# Design review: a minibinder for an MmcQ/YjbR family protein

The target was an MmcQ/YjbR family DNA-binding protein from Actinomycetes. Its site was mostly helical, combining small and large hydrophobic side chains with charged ones.

Target sequence: MAEGSRRARAEDVQELVLQMPHVSVWPGRPDRPIYQVGGKSFVFYRNPRPDAVDPQTGERYADVIVFWVPSEAAKQALLQDEASPFFTTPHFDGHLSVLLRETQIGELTLAELTEAVQEAWLSRASPTRAAAWLRTHTTGAGGHPGERLNRSAQDRESADGHDGHHRDTLSPSDPGAAALARRPR

The starting binder, 67 residues with two helices: MTAKELRREIRRFLAEFRRQLSAFISKGVSSSTVSSVASRYLRRFRRYLKYFPKLSARERRRRRLRQ

A model of the two together, with the target as the first chain:
């Protein structure tokens, strides 16, 4: 789309997330949403935390968005790209995520933000849902009803035990699930 | 991360790409769907290609400095 080359804006995140199927908003945080697919967080607004601070003022960043990534290689490749506004902190060492400040979101084009949201969703969705979405979307953003089922995605369903639940802070030792937040997939 | 670890992750990535693409092709999905999925995997792969030379160069420099 011609719109994809424009700069991303903070309000685009919610719009892009809610375009994905099977998305729910965890109800306990209306001011800093946690977006989930099948009970698994894939994009969320982080509470201010001591590891993410302005080095000059010491103030905790209040505008951090966390995006899940599919692998450590994907994480490191994004972080090593000096043109990228994505970052991490030592707290997230070993976690499959990258962080973005809303004040730097305009360093991404809308197309780049769209891909980050879609890749995060794809990394956390069940294999069946991921394949179905991929089957019906030719360019990424904007795919919707009329989708065809793709049977090939049903290889694995075991990811739910590792990280099926949201947290303000991701931890390497996070058992991944509070029983209360578990959801059907 | 080390260059060896990245090579291992690239191999896993390529195996997954092959499996996904083969499954779509065998199912007879449209050429535009195959192209879209392939393009997505290729964008991920291009990021690895940018990163890998930086890791390898660091490893060669460290060996040279030890000599």
């Amino acid at each position: 789309m011609a719109e994809g080359s424009r700069r991303a804006r903070a309000e685009d995140v919610q719009e892009l997330v809610l375009q994905m199927p099977h998305v729910s908003v965890w109800p306990g945080r209306p001011d800093r949403p946690i977006y989930q697919v099948g009970g698994k967080s894939f994009v969320f607004y982080r509470n201010p935390r001591p590891d993410a601070v302005d080095p000059q003022t010491g103030e905790r960043y209040a505008d951090v968005i966390v995006f899940w990534v599919p692998s450590e290689a994907a994480k490191q490749a994004l972080l090593q790209d000096e043109a990228s506004p994505f970052f991490t902190t030592p707290h997230f060492d070993g976690h499959l995520s990258v962080l973005l400040r809303e004040t730097q979101i305009g360093e991404l084009t809308l197309a780049e933000l769209t891909e980050a949201v879609q890749e995060a969703w794809l990394s956390r969705a069940s294999p069946t849902r991921a394949a179905a979405w991929l089957r019906t979307h030719t360019t990424g953003a904007g795919g919707h009803p009329g989708e065809r089922l793709n049977r090939s995605a049903q290889d694995r369903e075991s990811a739910d035990g590792h990280d099926g639940h949201h947290r303000d802070t991701l931890s390497p030792s996070d058992p991944g699930a509070a029983a209360l937040a578990r959801r059907p997939r | 991360m080390t260059a060896k670890e990245l090579r291992r992750e690239i191999r896993r990535f390529l195996a997954e790409f092959r499996r996904q693409l083969s499954a779509f092709i065998s199912k007879g999905v449209s050429s535009s769907t195959v192209s879209s999925v392939a393009s997505r995997y290729l964008r991920r792969f291009r990021r690895y290609l940018k990163y890998f030379p930086k890791l390898s160069a660091r490893e060669r420099r460290r060996r040279r400095l030890r000599q």

Binder M1, E9, Y48 and Y51 lay against an alanine-rich target helix around A73 and A77. Binder R40, R43 and R44 faced an acidic patch formed by target E115 and E119, while binder F24, V29 and V37 covered target L134 and R135.

All structures and changes in binding described here came from computation, not experiment. Each candidate was made from, and compared with, the best design so far, called the template.

## Around target L134 and R135

Candidate 1 changed Q to V at position 20, and the predicted effect was negative. Binder Q20 had no persistent target partner, and the variant could not be placed reliably, so contacts did not explain the result. The template was kept.

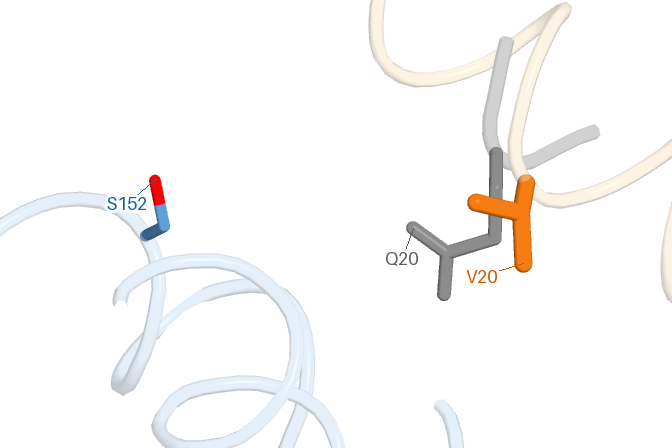
Q to V at position 20, with the old side chain in gray, the new one in orange and target S152 in blue. Each close-up shows one of several predicted models, with close polar atoms joined by dashes; some don't hold up in repeat predictions, and the text doesn't count them.

Candidate 2 combined V to A at position 29 with R to L at position 40. It was inferior by the score and was dropped. Binder V29 had touched target R135, while R40 had hydrogen-bonded to target Q118, paired with E119 and rested against L122 and W133. No dependable complex emerged. Lost packing or charge pairing may have mattered, but neither substitution was isolated.

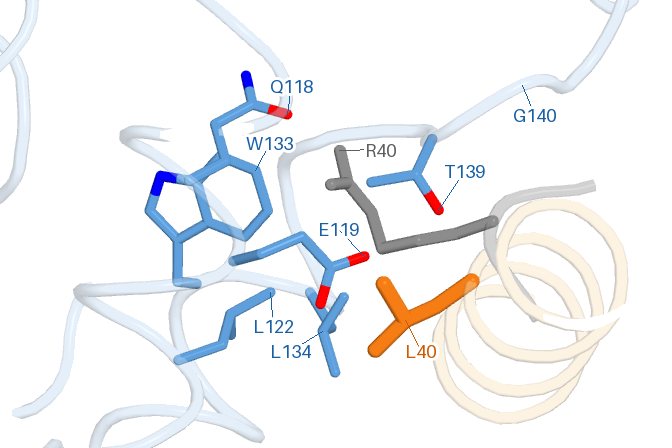
R to L at position 40, with target residues including Q118, E119, L122 and W133.

Candidate 3, A to D at position 23, was predicted to boost binding and became the template. Neither side chain held a lasting target contact. One possible reason was electrostatic: binder K27 sat near the like-charged target R135, and an aspartate one helical turn away could have eased that repulsion.

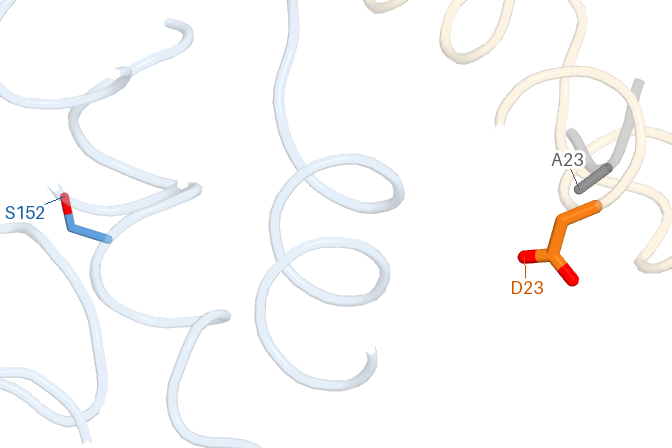
A to D at position 23, with target S152.

Candidate 4 changed K to H at position 27, proved superior by the score and was carried forward. Where lysine had crowded target R135 with another positive charge, the largely neutral histidine ring lay against it. Binder D23 gained a salt bridge to that arginine, and Q20 reached target L134. These changes apparently outweighed the loss of hydrogen bonds from binder T33 and S36 to the target backbone, and of a salt bridge from R47 to target E115.

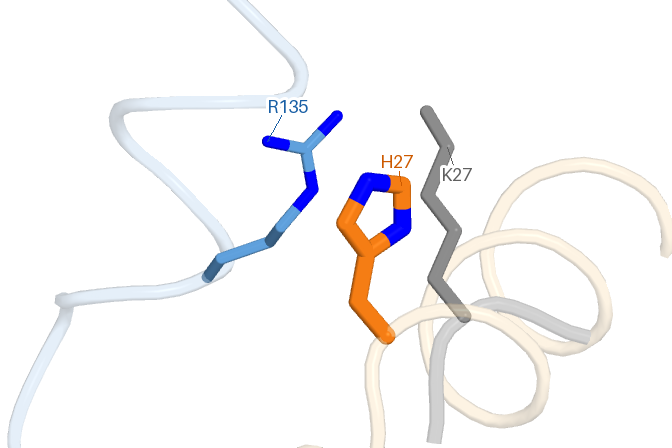
K to H at position 27, with target R135.

Candidate 5 changed Q to L at position 20, with a neutral predicted effect. Leucine kept glutamine's contact with target L134 and extended to A131, while binder E9 gained hydrogen bonds to target S71 and the A73 backbone. The added contacts brought no clear benefit, and the template retained Q20.

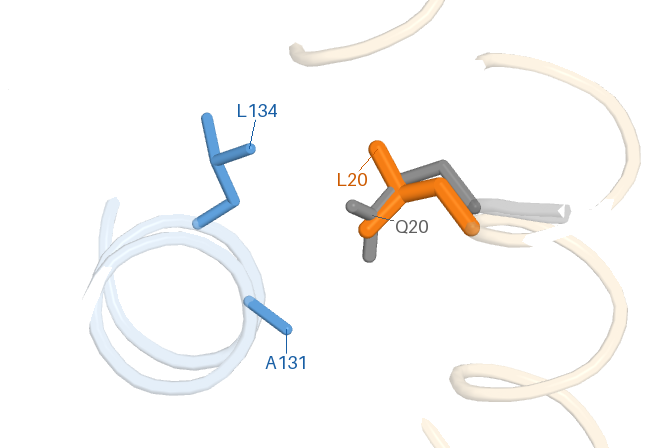
Q to L at position 20, with target A131 and L134.

## Along the alanine-rich helix

Candidate 6, E to V at position 9, was predicted to diminish binding sharply and was discarded. E9, in the binder's first helix, had rested on target A73; with valine, no convincing bound arrangement was found. A branched side chain that is less suited to helices and cannot hydrogen-bond may have fitted this spot poorly.

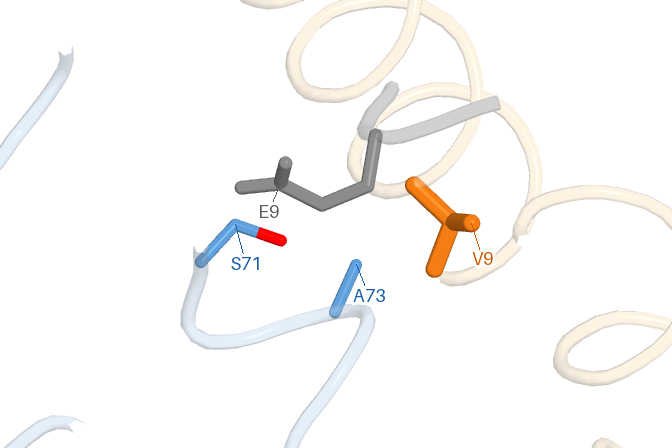
E to V at position 9, with target S71 and A73.

Candidate 7 changed E to K at position 9, S to P at 32, R to L at 47 and Y to L at 51. It was far inferior by the score, and the template stood. Binder E9 had contacted target A73, R47 had met target L78, and Y51 had covered target Q76, A77 and Q80; S32 had no regular partner. The variant's placement was uncertain. Charge reversal, a backbone-restricting proline and shortened side chains were all plausible causes that could not be separated.

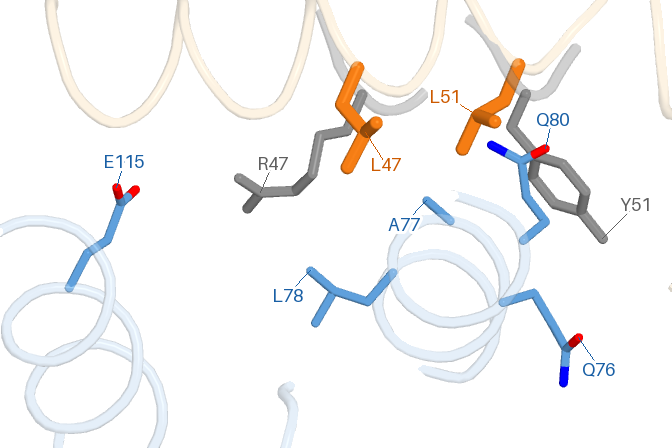
Y to L at position 51 and R to L at 47, overlaid on the earlier complex, with target Q76, A77, L78, Q80 and E115.

## The binder's turn and its flanking helices

Candidate 8 changed F to N at position 24. The predicted effect was positive, and N24 entered the template. Phenylalanine had leaned on target L134 and R135, whereas asparagine touched only R135; elsewhere, binder E9 gained a hydrogen bond to the target A73 backbone. A compact polar residue seemed to suit this part of the first helix despite covering less hydrophobic surface.

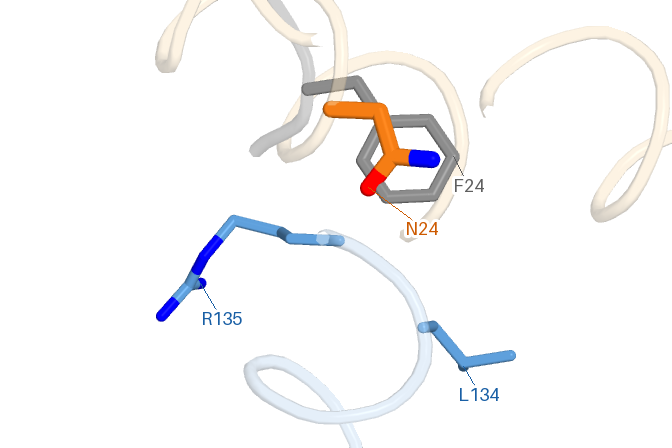
F to N at position 24, with target L134 and R135.

Candidate 9 changed H to W at position 27, V to E at 29, V to M at 37 and Y to W at 48. The predicted effect was strongly negative, and none was kept. The old residues had contacted target R135, L134 and the alanine-rich helix, but the binder now sat differently. Its W27 lay among target W26, I34, S41 and F44, its E29 paired with target R29, and its M37 and W48 had no stable partners. The added bulk may have been hard to accommodate at the original site.

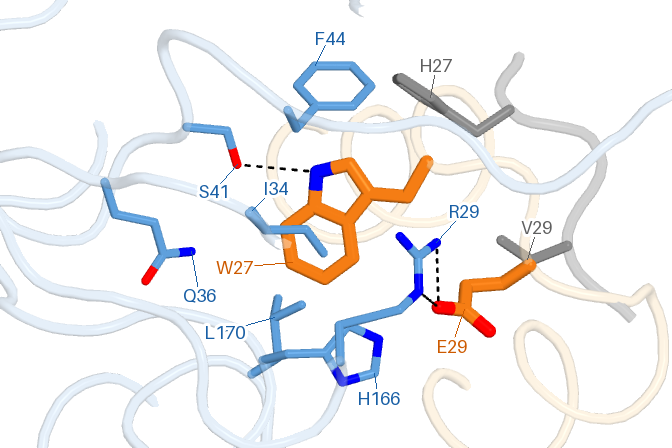
H to W at position 27 and V to E at 29, with the old binder overlaid on the new placement and target residues including R29, I34, S41 and F44.

## The acidic patch and nearby loop

Candidate 10 changed Q to V at position 20, R to L at 40, R to E at 62 and R to G at 64. Together they were predicted to boost binding, and all were adopted. V20 maintained the contact with target L134. L40 still touched target W133 but gave up arginine's interactions with Q118, E119 and L122. Positions 62 and 64 stayed off the interface.

Meanwhile, binder R47 gained a salt bridge to target E119, perhaps compensating for R40. Binder T33 and S36 reached target T136 and H137, although M1 left target E72 and E9 lost its hydrogen bond to the target backbone. V20 and L40 had both appeared in inferior candidates, so the altered template or the accompanying substitutions presumably mattered.

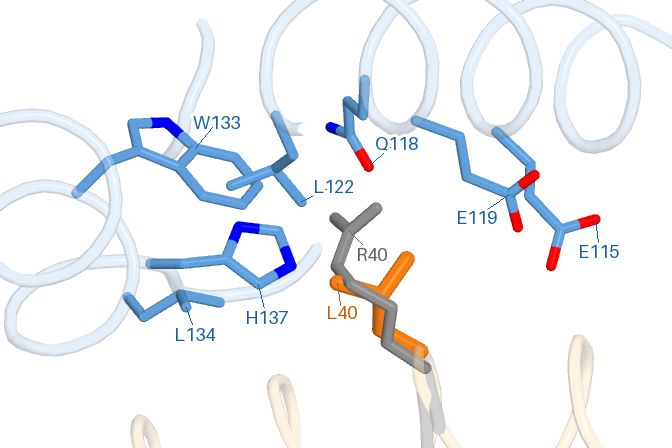
R to L at position 40, with target residues including E115, Q118, E119 and W133.

Candidate 11, R to K at position 47, was far inferior by the score, so arginine stayed. R47 had lain against target L78 while bridging to E115 and E119; the lysine variant could not be positioned with confidence. Since charge was conserved, the result suggested a need for arginine's reach and broad, hydrogen-bonding guanidinium group.

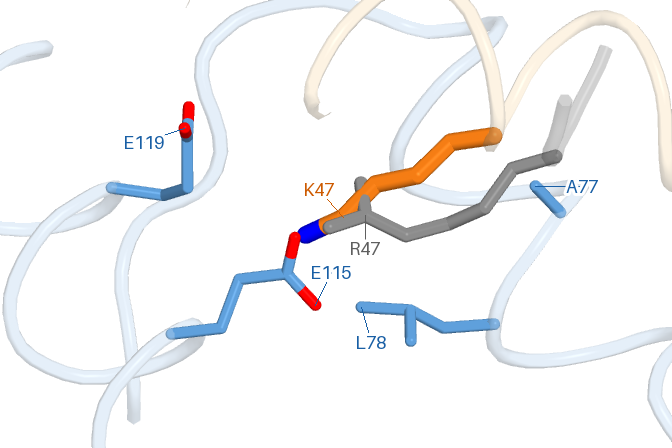
R to K at position 47, with target A77, L78, E115 and E119.

Candidate 12 changed R to A at position 12 and S to A at 32. Predicted binding was essentially unchanged, and neither was retained. Binder R12 had only grazed target R185, a contact alanine lost, and position 32 brushed the target loop around T138 either way. Both side chains appeared dispensable. New hydrogen bonds from binder T33 to the target H137 backbone and from K54 to target Q80 made no evident difference.

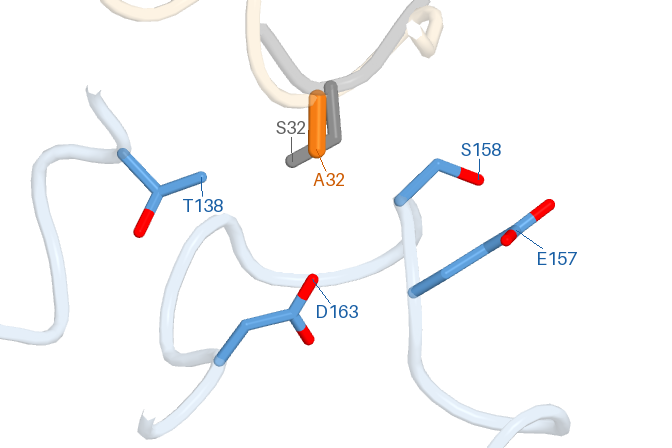
S to A at position 32, with the old binder overlaid on the new placement and target T138, E157, S158 and D163.

Candidate 13 changed S to G at position 39 and S to E at 56. It was superior by the score and replaced the template. Neither second-helix position engaged the target before or after. Binder T33 gained a hydrogen bond to the target H137 backbone and L40 met target E115, while R44 lost its packing against target E119. A small adjustment of the helix was possible, but the contacts gave no direct explanation.

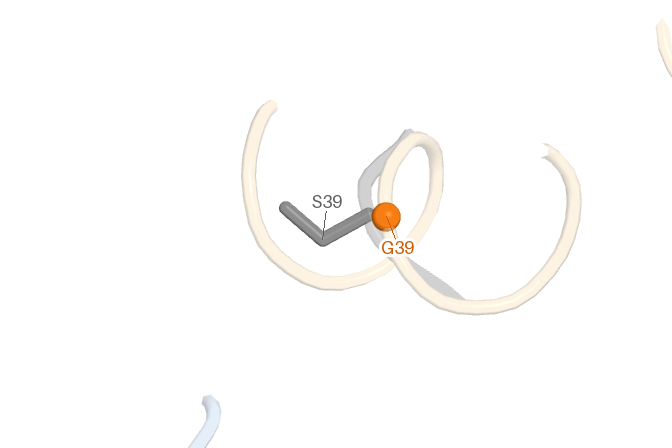
S to G at position 39, with no target residue near enough to draw.

## Contacts with target A73 and L134

Candidate 14 changed E to D at position 9, S to A at 22, S to A at 32 and R to D at 66. It was about level by the score and was not adopted. D9 kept the contact with target A73 and hydrogen-bonded to its backbone, and binder L6 settled against the same alanine. Position 32 remained marginal, and 22 and 66 remained unengaged. The shorter acid thus seemed tolerated at position 9.

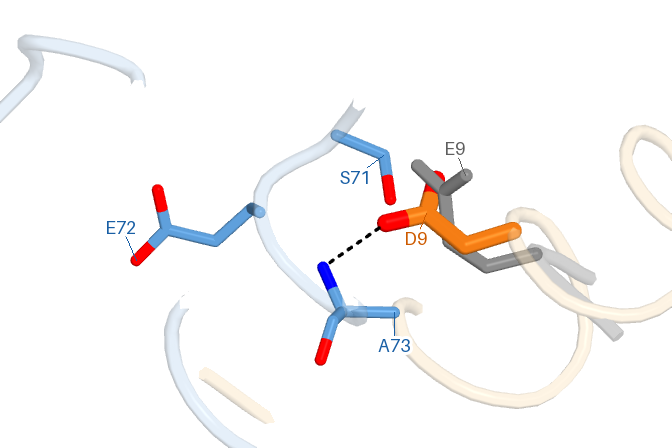
E to D at position 9, with target S71, E72 and A73.

Candidate 15, L to M at position 6, had no clear predicted effect, so leucine remained. Flexible methionine made fuller contact with target A73, which leucine had only skimmed, but such a small target side chain probably offered little more surface to bury.

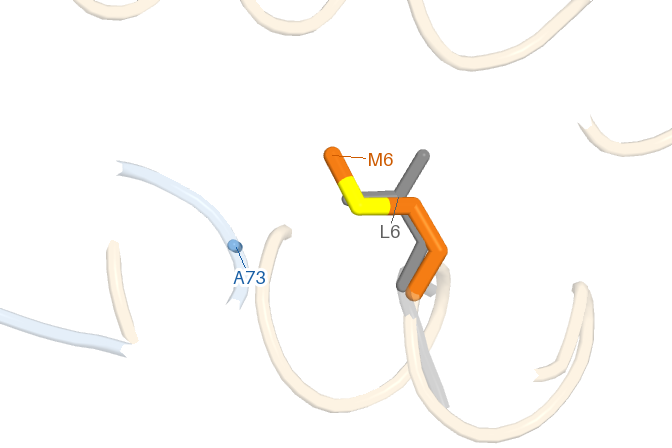
L to M at position 6, with target A73.

Candidate 16 changed V to A at position 37 and left predicted binding about the same. Valine had contacted target L134 and H137, whereas alanine scarcely reached L134. Binder T33, S36 and L40 also lost interactions, while N24 gained contact with target R135. Valine's bulk appeared unnecessary, though the template kept it.

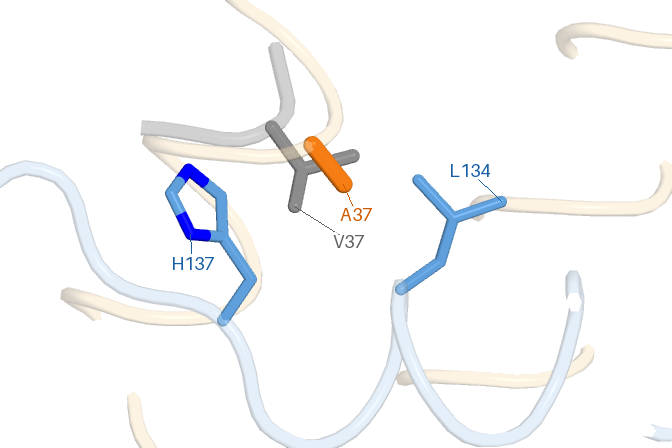
V to A at position 37, with target L134 and H137.

## The whole interface

Candidate 13 was the best design overall, far superior to the start by the score. It carried the substituted residues V20, D23, N24, H27, G39, L40, E56, E62 and G64.

Its sequence: MTAKELRREIRRFLAEFRRVLSDNISHGVSSSTVSSVAGLYLRRFRRYLKYFPKLEARERRERGLRQ

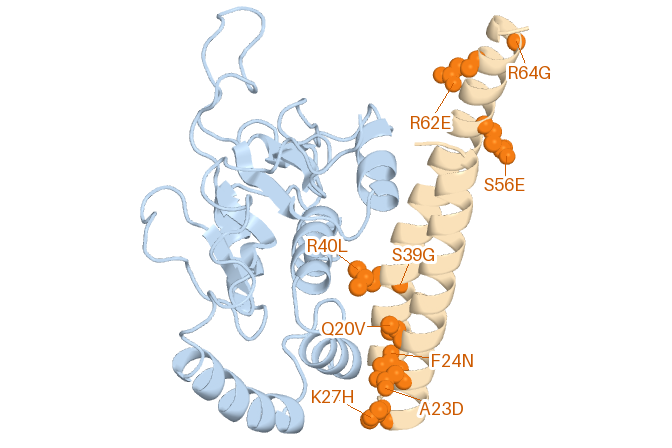
The whole final complex, with the target in pale blue, the binder in pale orange and side chains differing from the start as orange spheres.

The predictions favored binder arginines at 43, 44 and 47 facing target E115 and E119, with the clearest evidence for R47. Along the target's alanine-rich helix, they favored an acidic residue at binder position 9 and were consistent with keeping M1, Y48 and Y51, none of which was tested alone.

Near target R135, the favored binder residues were acidic or neutral and polar: D23 for a salt bridge, H27 for packing, and N24, which hydrogen-bonded to the target L134 backbone in the final model. Binder T33 and S36 supplied small hydrogen-bonding side chains to the target loop from H137 to T139. Hydrophobic residues at binder positions 20 and 40 were favored only in combination with other changes, while 6, 32 and 37 tolerated modest substitutions.

The predictions argued against lysine at binder position 27 or 47, valine at 9, and enlarging several interface residues at once.